Interviewer: The target is a type II toxin-antitoxin system HicB family antitoxin from Alphaproteobacteria: MKVREYLSIPYLLEAQAVERDGRWTRRLRYPELGSVAAEHDDVEVALVELERARITEVMRRLRAGDPPPVPRRPLETTDQGWWARHLGLGALVEGQLDREGAELAGR

The starting antibody Fv, numbered sequentially along its heavy chain (HC) and its light chain (LC), is: VH: QVQLVQSGAEVKKPGASVKVSCKASGYYFTVLNINWVRQAPGQGLEWMGEINPRHGNTYYDEKFQGRVTMTRDTSISTAYMELSRLRSDDTAVYYCARMVFLQGFGLAYWGQGTTVTVSS VL: DIQMTQSPSFLSASVGDRVTITCRASQSIANELAWYQQKPEKAPKRLIYKASNLQSGVPSRFSGSGSGTEFTLTISSLQPEDFATYYCQQSYSIPLTFGQGTKLEIK

Predicted starting complex, target first:
């Protein structure tokens, strides 16, 4: 499975309203990726931060030789390279997207 | 409510520069990129480039590389597009625009446009 | 760069007509296509996002279909306010590119 396909896996999104210090925030999570989460009082900010966290965790697991779970088939969707660069993560994915995920593990 | 409000019309001579502003309101300015699109009189829409307001990183269409500079000031939620060494064929309406994340990467919110006229 | 080609470039029709505008991409863009309506001296207004999703507040006579390289915008019963120029736009990758436009005029 190529790196770009791992980045296109539709993980289950969980959302909660959480009270912190007398203020309400939005907590968004991908529980299938362990502790990948983001929290912000604006839902659009929380969504974008969650996307940064998802891409970072997928790449970390691939590089560690511990590929992320594949609970569902990858989506045919937007160029994940562009999306990662848009999020400021271009360096993390540069030159990797068309490699097999197993090739990222330090061999 | 998301709004993008642009600076007023400009009249310039060839060889000059123009700097158009785009003030954002109704959302956290740094969350998503601001795009710039222009339209010459009677012509179609032409994407010029984008800026990430969080990092200041830019991507310019090849046609404008070397003449365009996109910047932002996060303290006033404002993006800027500067086009230098103006020619008469730079006469156009210049728009800023942004996407809505859950609706794909098309441009959902548009500024009202800024008319730039370049004439001798 | 992904080139977007619209057809027809010009269309004359009567109130009540069914009209179809086609957009072709030079490579697959999955469903990352938007349709815009533009009236003179106005900013473009997005009608459709992700090929087939109707923007909130857009009349149900507008519909979009297609995926990959071929896309259509359909107006099921043309109204006087629908006479405008229509653009497609791919958002699969940068540079973002637009079709050349379709001017829809009253017959």
């Amino acid at each position: 499975m190529k790196v770009r396909e791992y980045l296109s896996i539709p993980y289950l999104l969980e959302a909660q309203a959480v009270e912190r210090d007398g203020r309400w925030t939005r907590r968004l999570r991908y529980p299938e990726l362990g502790s990948v989460a983001a929290e912000h009082d604006d839902v659009e900010v929380a969504l974008v931060e969650l996307e940064r966290a998802r891409i970072t965790e997928v790449m970390r697991r691939l590089r560690a030789g511990d590929p992320p779970p594949v609970p569902r088939r990858p989506l045919e969707t937007t160029d994940q390279g562009w999306w990662a660069r848009h999020l400021g993560l271009g360096a993390l994915v540069e030159g990797q997207l068309d490699r097999e995920g197993a090739e990222l593990a330090g061999r | 409510q998301v709004q993008l409000v642009q600076s007023g019309a400009e009249v310039k001579k060839p060889g000059a520069s123009v700097k158009v502003s785009c003030k954002a309101s109704g959302y956290y300015f740094t969350v998503l990129n601001i795009n710039w699109v222009r339209q010459a009189p009677g012509q179609g829409l032409e994407w010029m480039g984008e800026i990430n307001p969080r990092h200041g990183n830019t991507y310019y269409d090849e046609k404008f590389q070397g003449r365009v500079t996109m910047t932002r000031d996060t303290s006033i939620s404002t993006a800027y597009m500067e086009l230098s060494r103006l020619r008469s064929d730079d006469t156009a309406v210049y728009y800023c625009a942004r996407m809505v994340f859950l609706q794909g990467f098309g441009l959902a919110y548009w500024g009202q446009g800024t008319t730039v006229t370049v004439s001798s | 760069d992904i080139q977007m080609t619209q057809s027809p470039s010009f269309l004359s029709a009567s109130v009540g007509d069914r009209v179809t505008i086609t957009c072709r991409a030079s490579q697959s863009i999955a469903n990352e296509l938007a349709w815009y309506q533009q009236k003179p001296e106005k900013a473009p207004k997005r009608l459709i996002y992700k090929a087939s999703n109707l923007q909130s507040g857009v009349p149900s006579r507008f519909s979009g279909s297609g995926s990959g390289t071929e896309f259509t915008l359909t107006i099921s019963s043309l109204q006087p306010e629908d006479f405008a120029t229509y653009y497609c736009q791919q958002s699969y990758s940068i540079p973002l590119t637009f079709g050349q436009g379709t001017k829809l005029e009253i017959k």

Designer: Every structure and binding outcome here is computed, and none is measured.

Interviewer: LC Y92, in CDR-L3, rests against target T77. Does LC Y92R sacrifice predicted binding strength?

Designer: No, predicted strength is about preserved. Arginine still meets target T77 and hydrogen-bonds to its backbone, while HC L32 loses target V48. These changes may cancel out, and the starting design remains the incumbent.

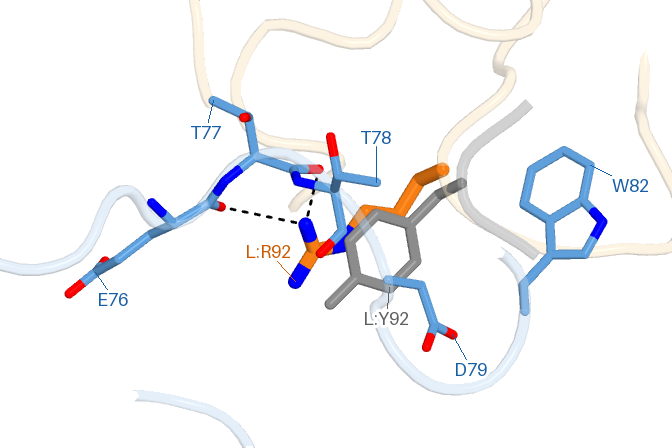
LC Y92R, old side chain gray and new orange, with target E76 to D79 and W82 in blue. In every panel, a dashed line is a polar contact in that particular model; the description keeps to bonds found in a majority of the models.

Interviewer: LC S93 grazes target D79 and W82. Is LC S93R expected to keep, gain or lose binding?

Designer: It is expected to keep it, so the incumbent stays. Arginine only brushes target D79, apparently too loosely for their opposite charges to matter.

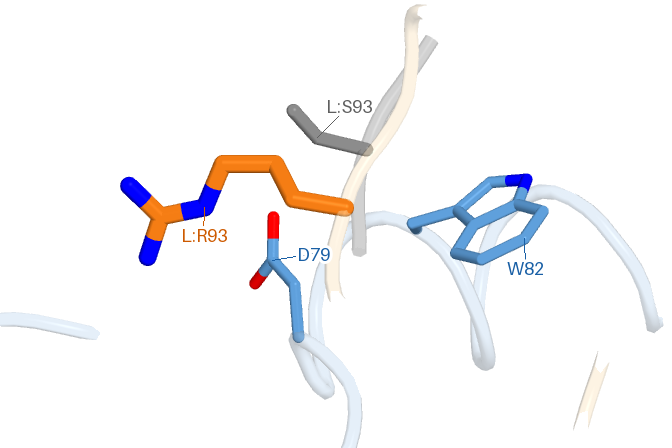
LC S93R with target D79 and W82.

Interviewer: Back at the tyrosine against target T77, is LC Y92D predicted to make the binder stickier?

Designer: No, far less sticky in the prediction. This candidate has no reliable pose, so contacts cannot explain it. Aspartate may be unwelcome near the target's acidic E76 and D79.

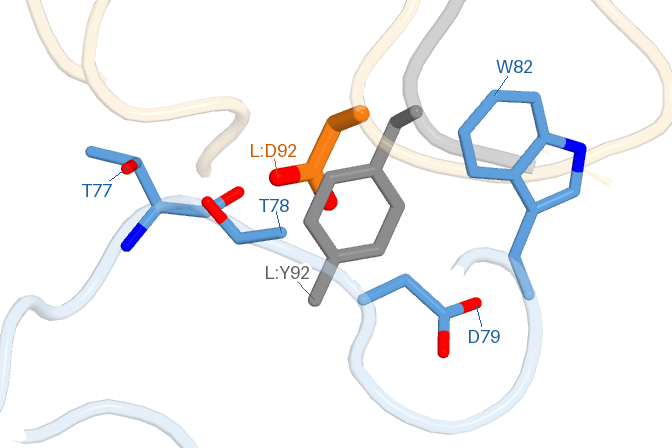
LC Y92D with target T77, T78, D79 and W82.

Interviewer: I only have budget for predicted improvements. LC I94 leans on target W82. Does LC I94D qualify?

Designer: It qualifies; predicted binding goes up, and this becomes the incumbent. Aspartate keeps the contact with target W82 and adds a salt bridge to target R85, the likely source of the gain. LC S28 and A30 also reach target E76.

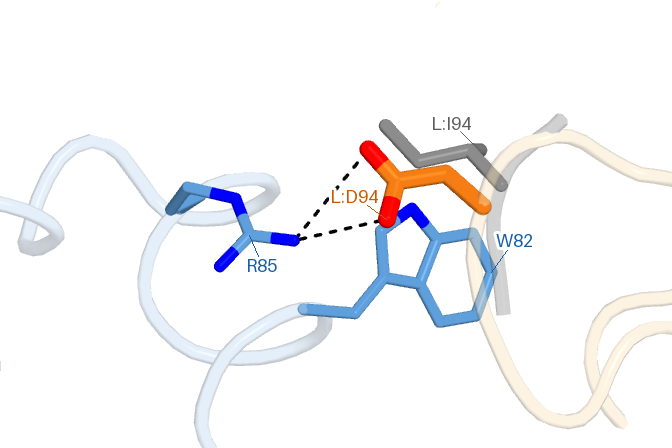
LC I94D with target W82 and R85.

Interviewer: HC F101, in CDR-H3, nestles against target L47, E51 and W83. Does HC F101K sacrifice modelled strength?

Designer: Yes, modelled strength falls sharply, and no dependable pose emerges. My inference is that a charged, flexible lysine cannot replace a ring on this largely hydrophobic patch.

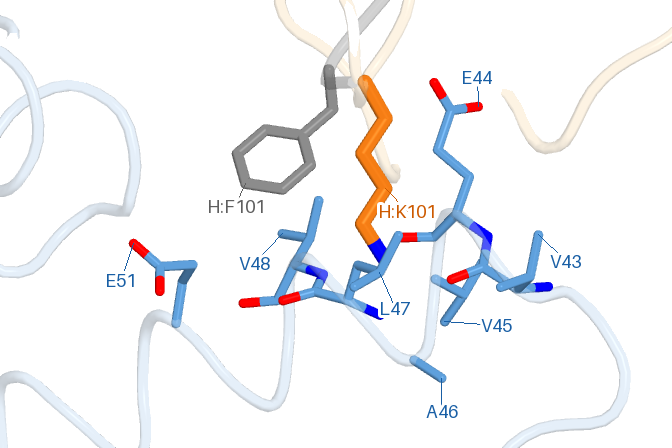
HC F101K laid onto the earlier design's pose, with target V43 to V48 and E51.

Interviewer: LC D94 now touches target W82 and pairs with target R85. Should I expect LC D94W to keep, gain or lose binding?

Designer: Expect it to lose binding. Tryptophan meets target W82 but cannot form the salt bridge, and LC Y92 no longer lies against target T78 and D79. Extra bulk seems a poor trade for the charge.

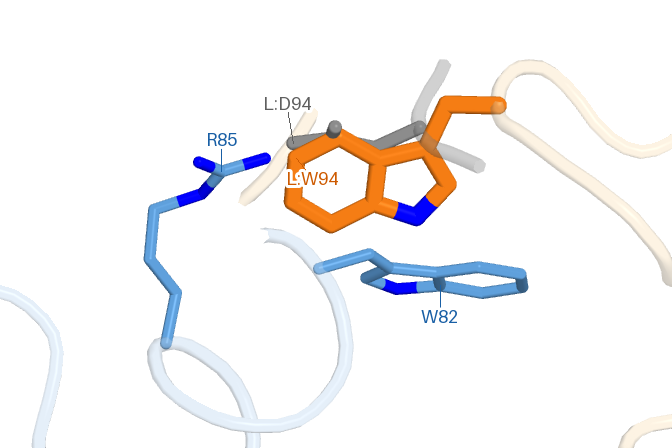
LC D94W with target W82 and R85.

Interviewer: HC V100, in CDR-H3, hardly reaches target E44. Is the HC V100N candidate predicted to be stickier?

Designer: Yes, it is predicted to be stickier and becomes the incumbent. Asparagine itself only skims target E44, but the neighbouring HC F101 backbone gains a hydrogen bond to that glutamate. The swap may help by settling the loop, even though LC S28 loses its bond to target E76.

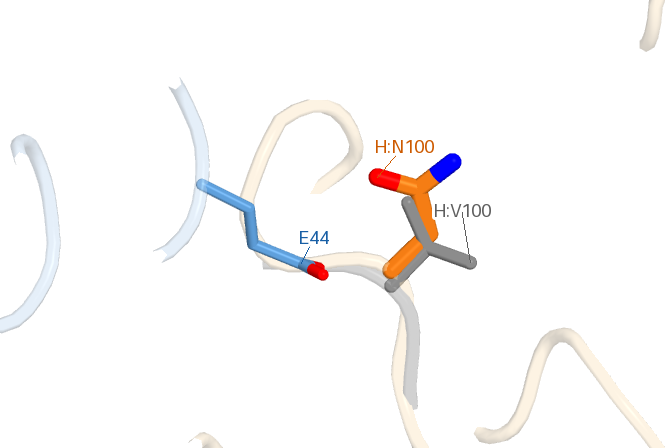
HC V100N with target E44.

Interviewer: LC Y92 now lies along target E76 to D79, hydrogen-bonding to E76 and, through its backbone, to T78 and D79. Does LC Y92R qualify as a predicted improvement on this incumbent?

Designer: It doesn't; computed binding goes down. Arginine bonds to the backbones of target T77 and D79 but gives up T78 and the hydrogen bond to E76. The HC F101 bond to target E44 also disappears. This once neutral swap probably costs more because tyrosine now does more.

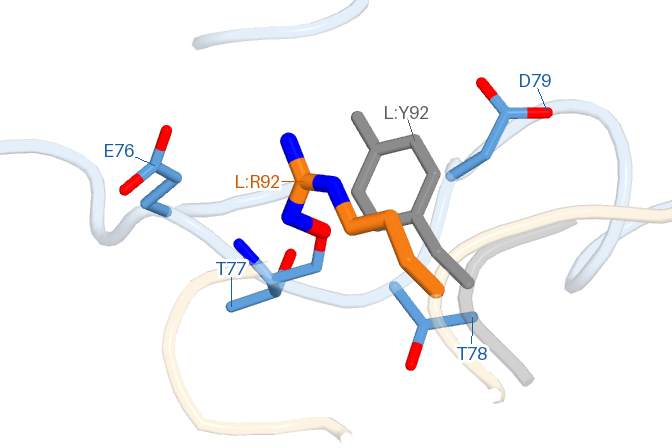
LC Y92R with target E76, T77, T78 and D79.

Interviewer: HC E50, in CDR-H2, hydrogen-bonds to target W82 and H86. Does HC E50D sacrifice predicted strength?

Designer: No, predicted strength improves, making this the incumbent. The shorter aspartate loses those bonds and just grazes target H86, so the contacts don't explain the gain.

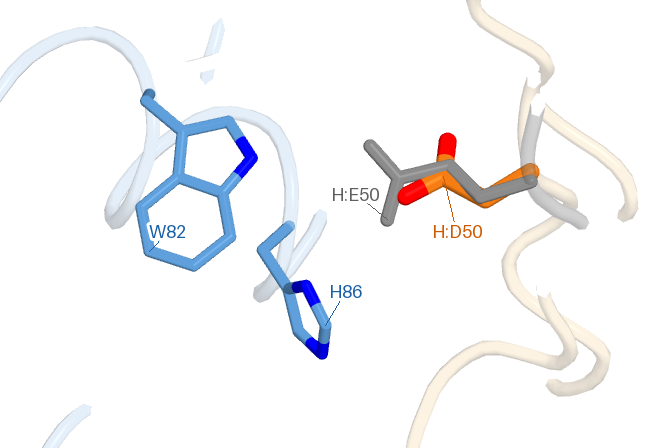
HC E50D with target W82 and H86.

Interviewer: LC D94 still meets target W82 and R85, but sits near the like charge of target D79. Is LC D94L expected to keep, gain or lose binding?

Designer: It is expected to lose a great deal. Leucine retains target W82 and removes the repulsion, but forfeits the salt bridge. Isoleucine, tryptophan and leucine all trail aspartate here, which suggests that pairing with target R85 outweighs hydrophobic contact.

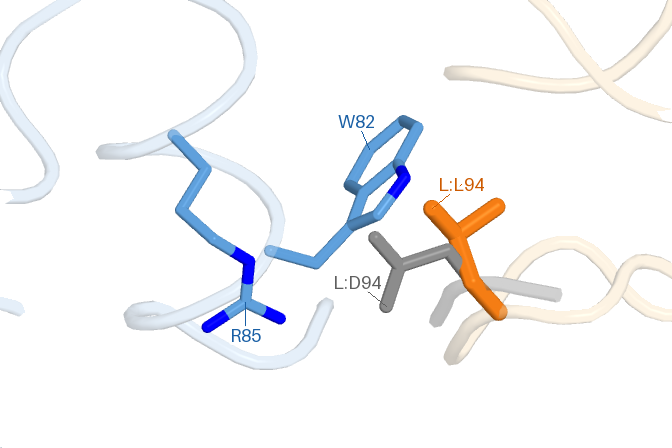
LC D94L with target W82 and R85.

Interviewer: HC R54, in CDR-H2, forms a salt bridge with target E49 while lying against the similarly charged target R52. Is HC R54H predicted to be stickier?

Designer: No, the prediction is much less sticky. Histidine holds no stable contact with the target, probably because it is too short and too seldom charged to pair with target E49.

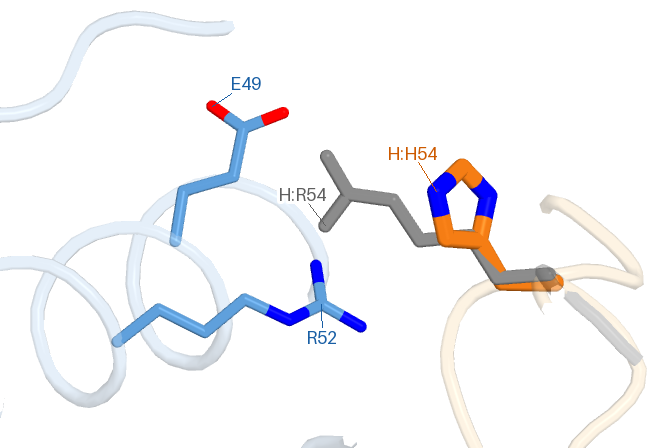
HC R54H with target E49 and R52.

Interviewer: LC Y92 currently covers target T77 to D79, with its backbone bonded to T78 and D79. Does the prediction for LC Y92W earn it a place in my budget?

Designer: It doesn't; predicted binding drops. Tryptophan keeps those contacts and adds target E76, while LC A30 loses target T77. The contacts offer no clear reason for the decline.

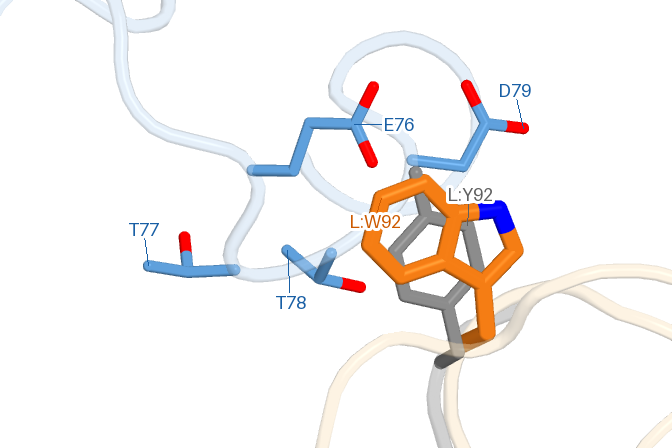
LC Y92W with target E76, T77, T78 and D79.

Interviewer: HC F101 now fits against target E44, L47, V48, E51 and W83. Does HC F101T sacrifice computed strength?

Designer: Yes, much of the computed strength is sacrificed. Threonine keeps the backbone bond to target E44 and adds one from its side chain, but the ring's packing is gone. Together with the lysine result, this suggests the site needs a large nonpolar surface.

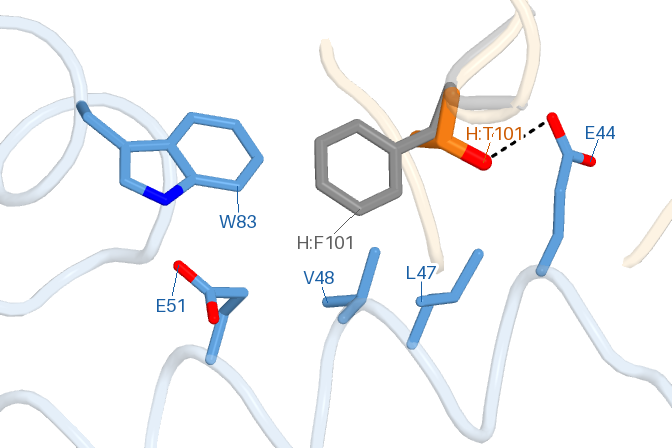
HC F101T with target E44, L47, V48, E51 and W83.

Interviewer: Next door, HC L102 rests on target V43 and L47. Would you expect HC L102Y to keep, gain or lose binding?

Designer: I expect it to lose binding. Tyrosine keeps those contacts and bonds to the backbone of target E44, but HC F101 loses its hold on that residue. The larger ring may nudge its neighbour out of place.

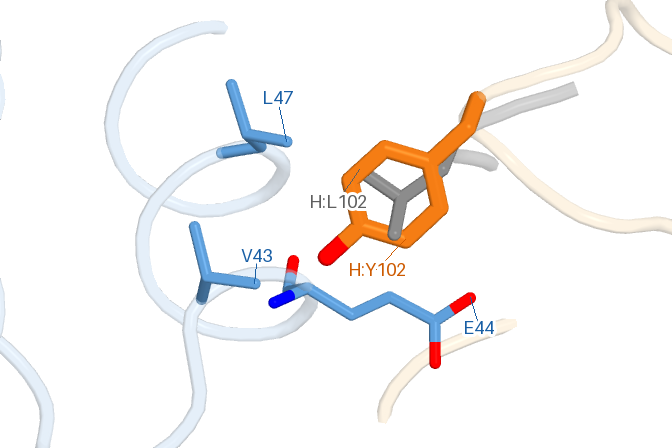
HC L102Y with target V43, E44 and L47.

Interviewer: HC F105, also in CDR-H3, sits against target T78, W82 and W83. Is HC F105R modelled as stickier?

Designer: No, it is modelled as far less sticky. Arginine reaches target T78 and W82 but not W83, and LC Y92 loses its grip on target T78. An aromatic ring probably suits these tryptophans better than a charged chain does.

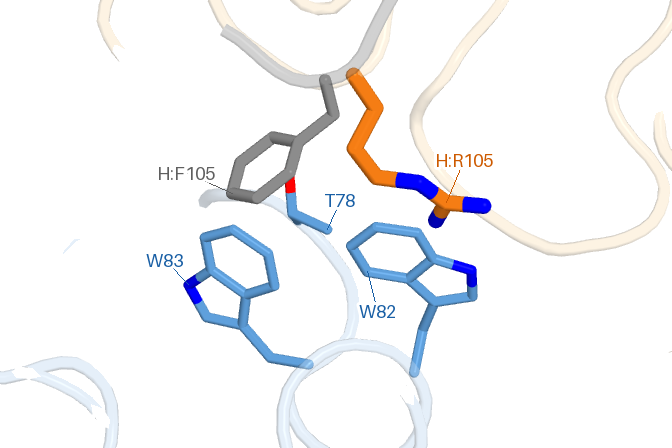
HC F105R with target T78, W82 and W83.

Interviewer: HC R54 still pairs with target E49 beside target R52. Does HC R54Y qualify as a predicted improvement?

Designer: It doesn't; predicted binding falls steeply. Tyrosine merely brushes target R52. As with histidine, losing the salt bridge seems to cost more than easing the repulsion returns.

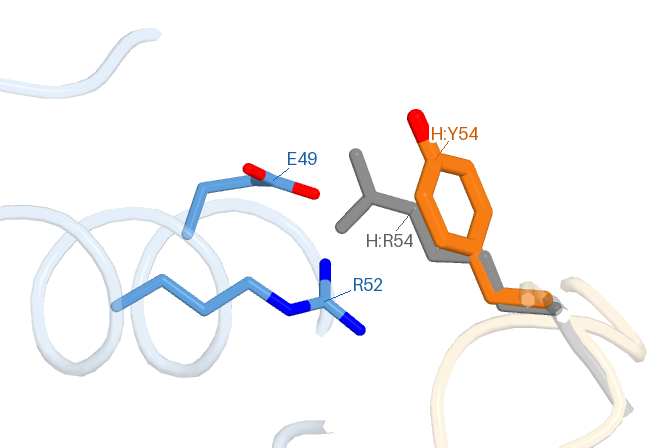
HC R54Y with target E49 and R52.

Interviewer: Which candidate ranks highest overall?

Designer: The incumbent carrying HC E50D+V100N and LC I94D. Its predicted binding is far better than the starting design's, and its interface is modelled with confidence. Its sequence is: VH: QVQLVQSGAEVKKPGASVKVSCKASGYYFTVLNINWVRQAPGQGLEWMGDINPRHGNTYYDEKFQGRVTMTRDTSISTAYMELSRLRSDDTAVYYCARMNFLQGFGLAYWGQGTTVTVSS VL: DIQMTQSPSFLSASVGDRVTITCRASQSIANELAWYQQKPEKAPKRLIYKASNLQSGVPSRFSGSGSGTEFTLTISSLQPEDFATYYCQQSYSDPLTFGQGTKLEIK

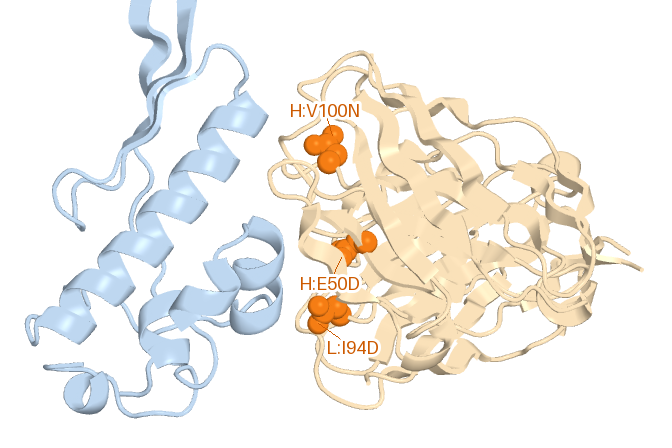
The whole final complex, target pale blue and binder pale orange, with the HC E50D+V100N and LC I94D side chains as orange spheres.

Interviewer: What does this target want from a binder?

Designer: The predictions favor a hydrophobic CDR-H3 against the target's helices: phenylalanine at HC 101 on target L47, V48 and W83, leucine at HC 102 on target V43 and L47, and phenylalanine at HC 105 on target W82 and W83. Around that core they favor complementary charges, HC R54 for target E49 and LC D94 for target R85, even with like charges nearby.

Along the target's T77 to D79 loop, nothing tried at LC 92 beats tyrosine. Asparagine at HC 100 and aspartate at HC 50 are favored despite making little direct contact. HC Y28, V31 and L32 cover the target's H40 to V48 stretch, HC R98 pairs with target E44, and HC N33 and N52 bond to target H86, though no swap tests them.

The predictions argue against putting charged or small polar residues in place of the core phenylalanines, neutralizing HC R54 or LC D94, placing a charge at LC 92, or adding bulk at LC 92 or HC 102.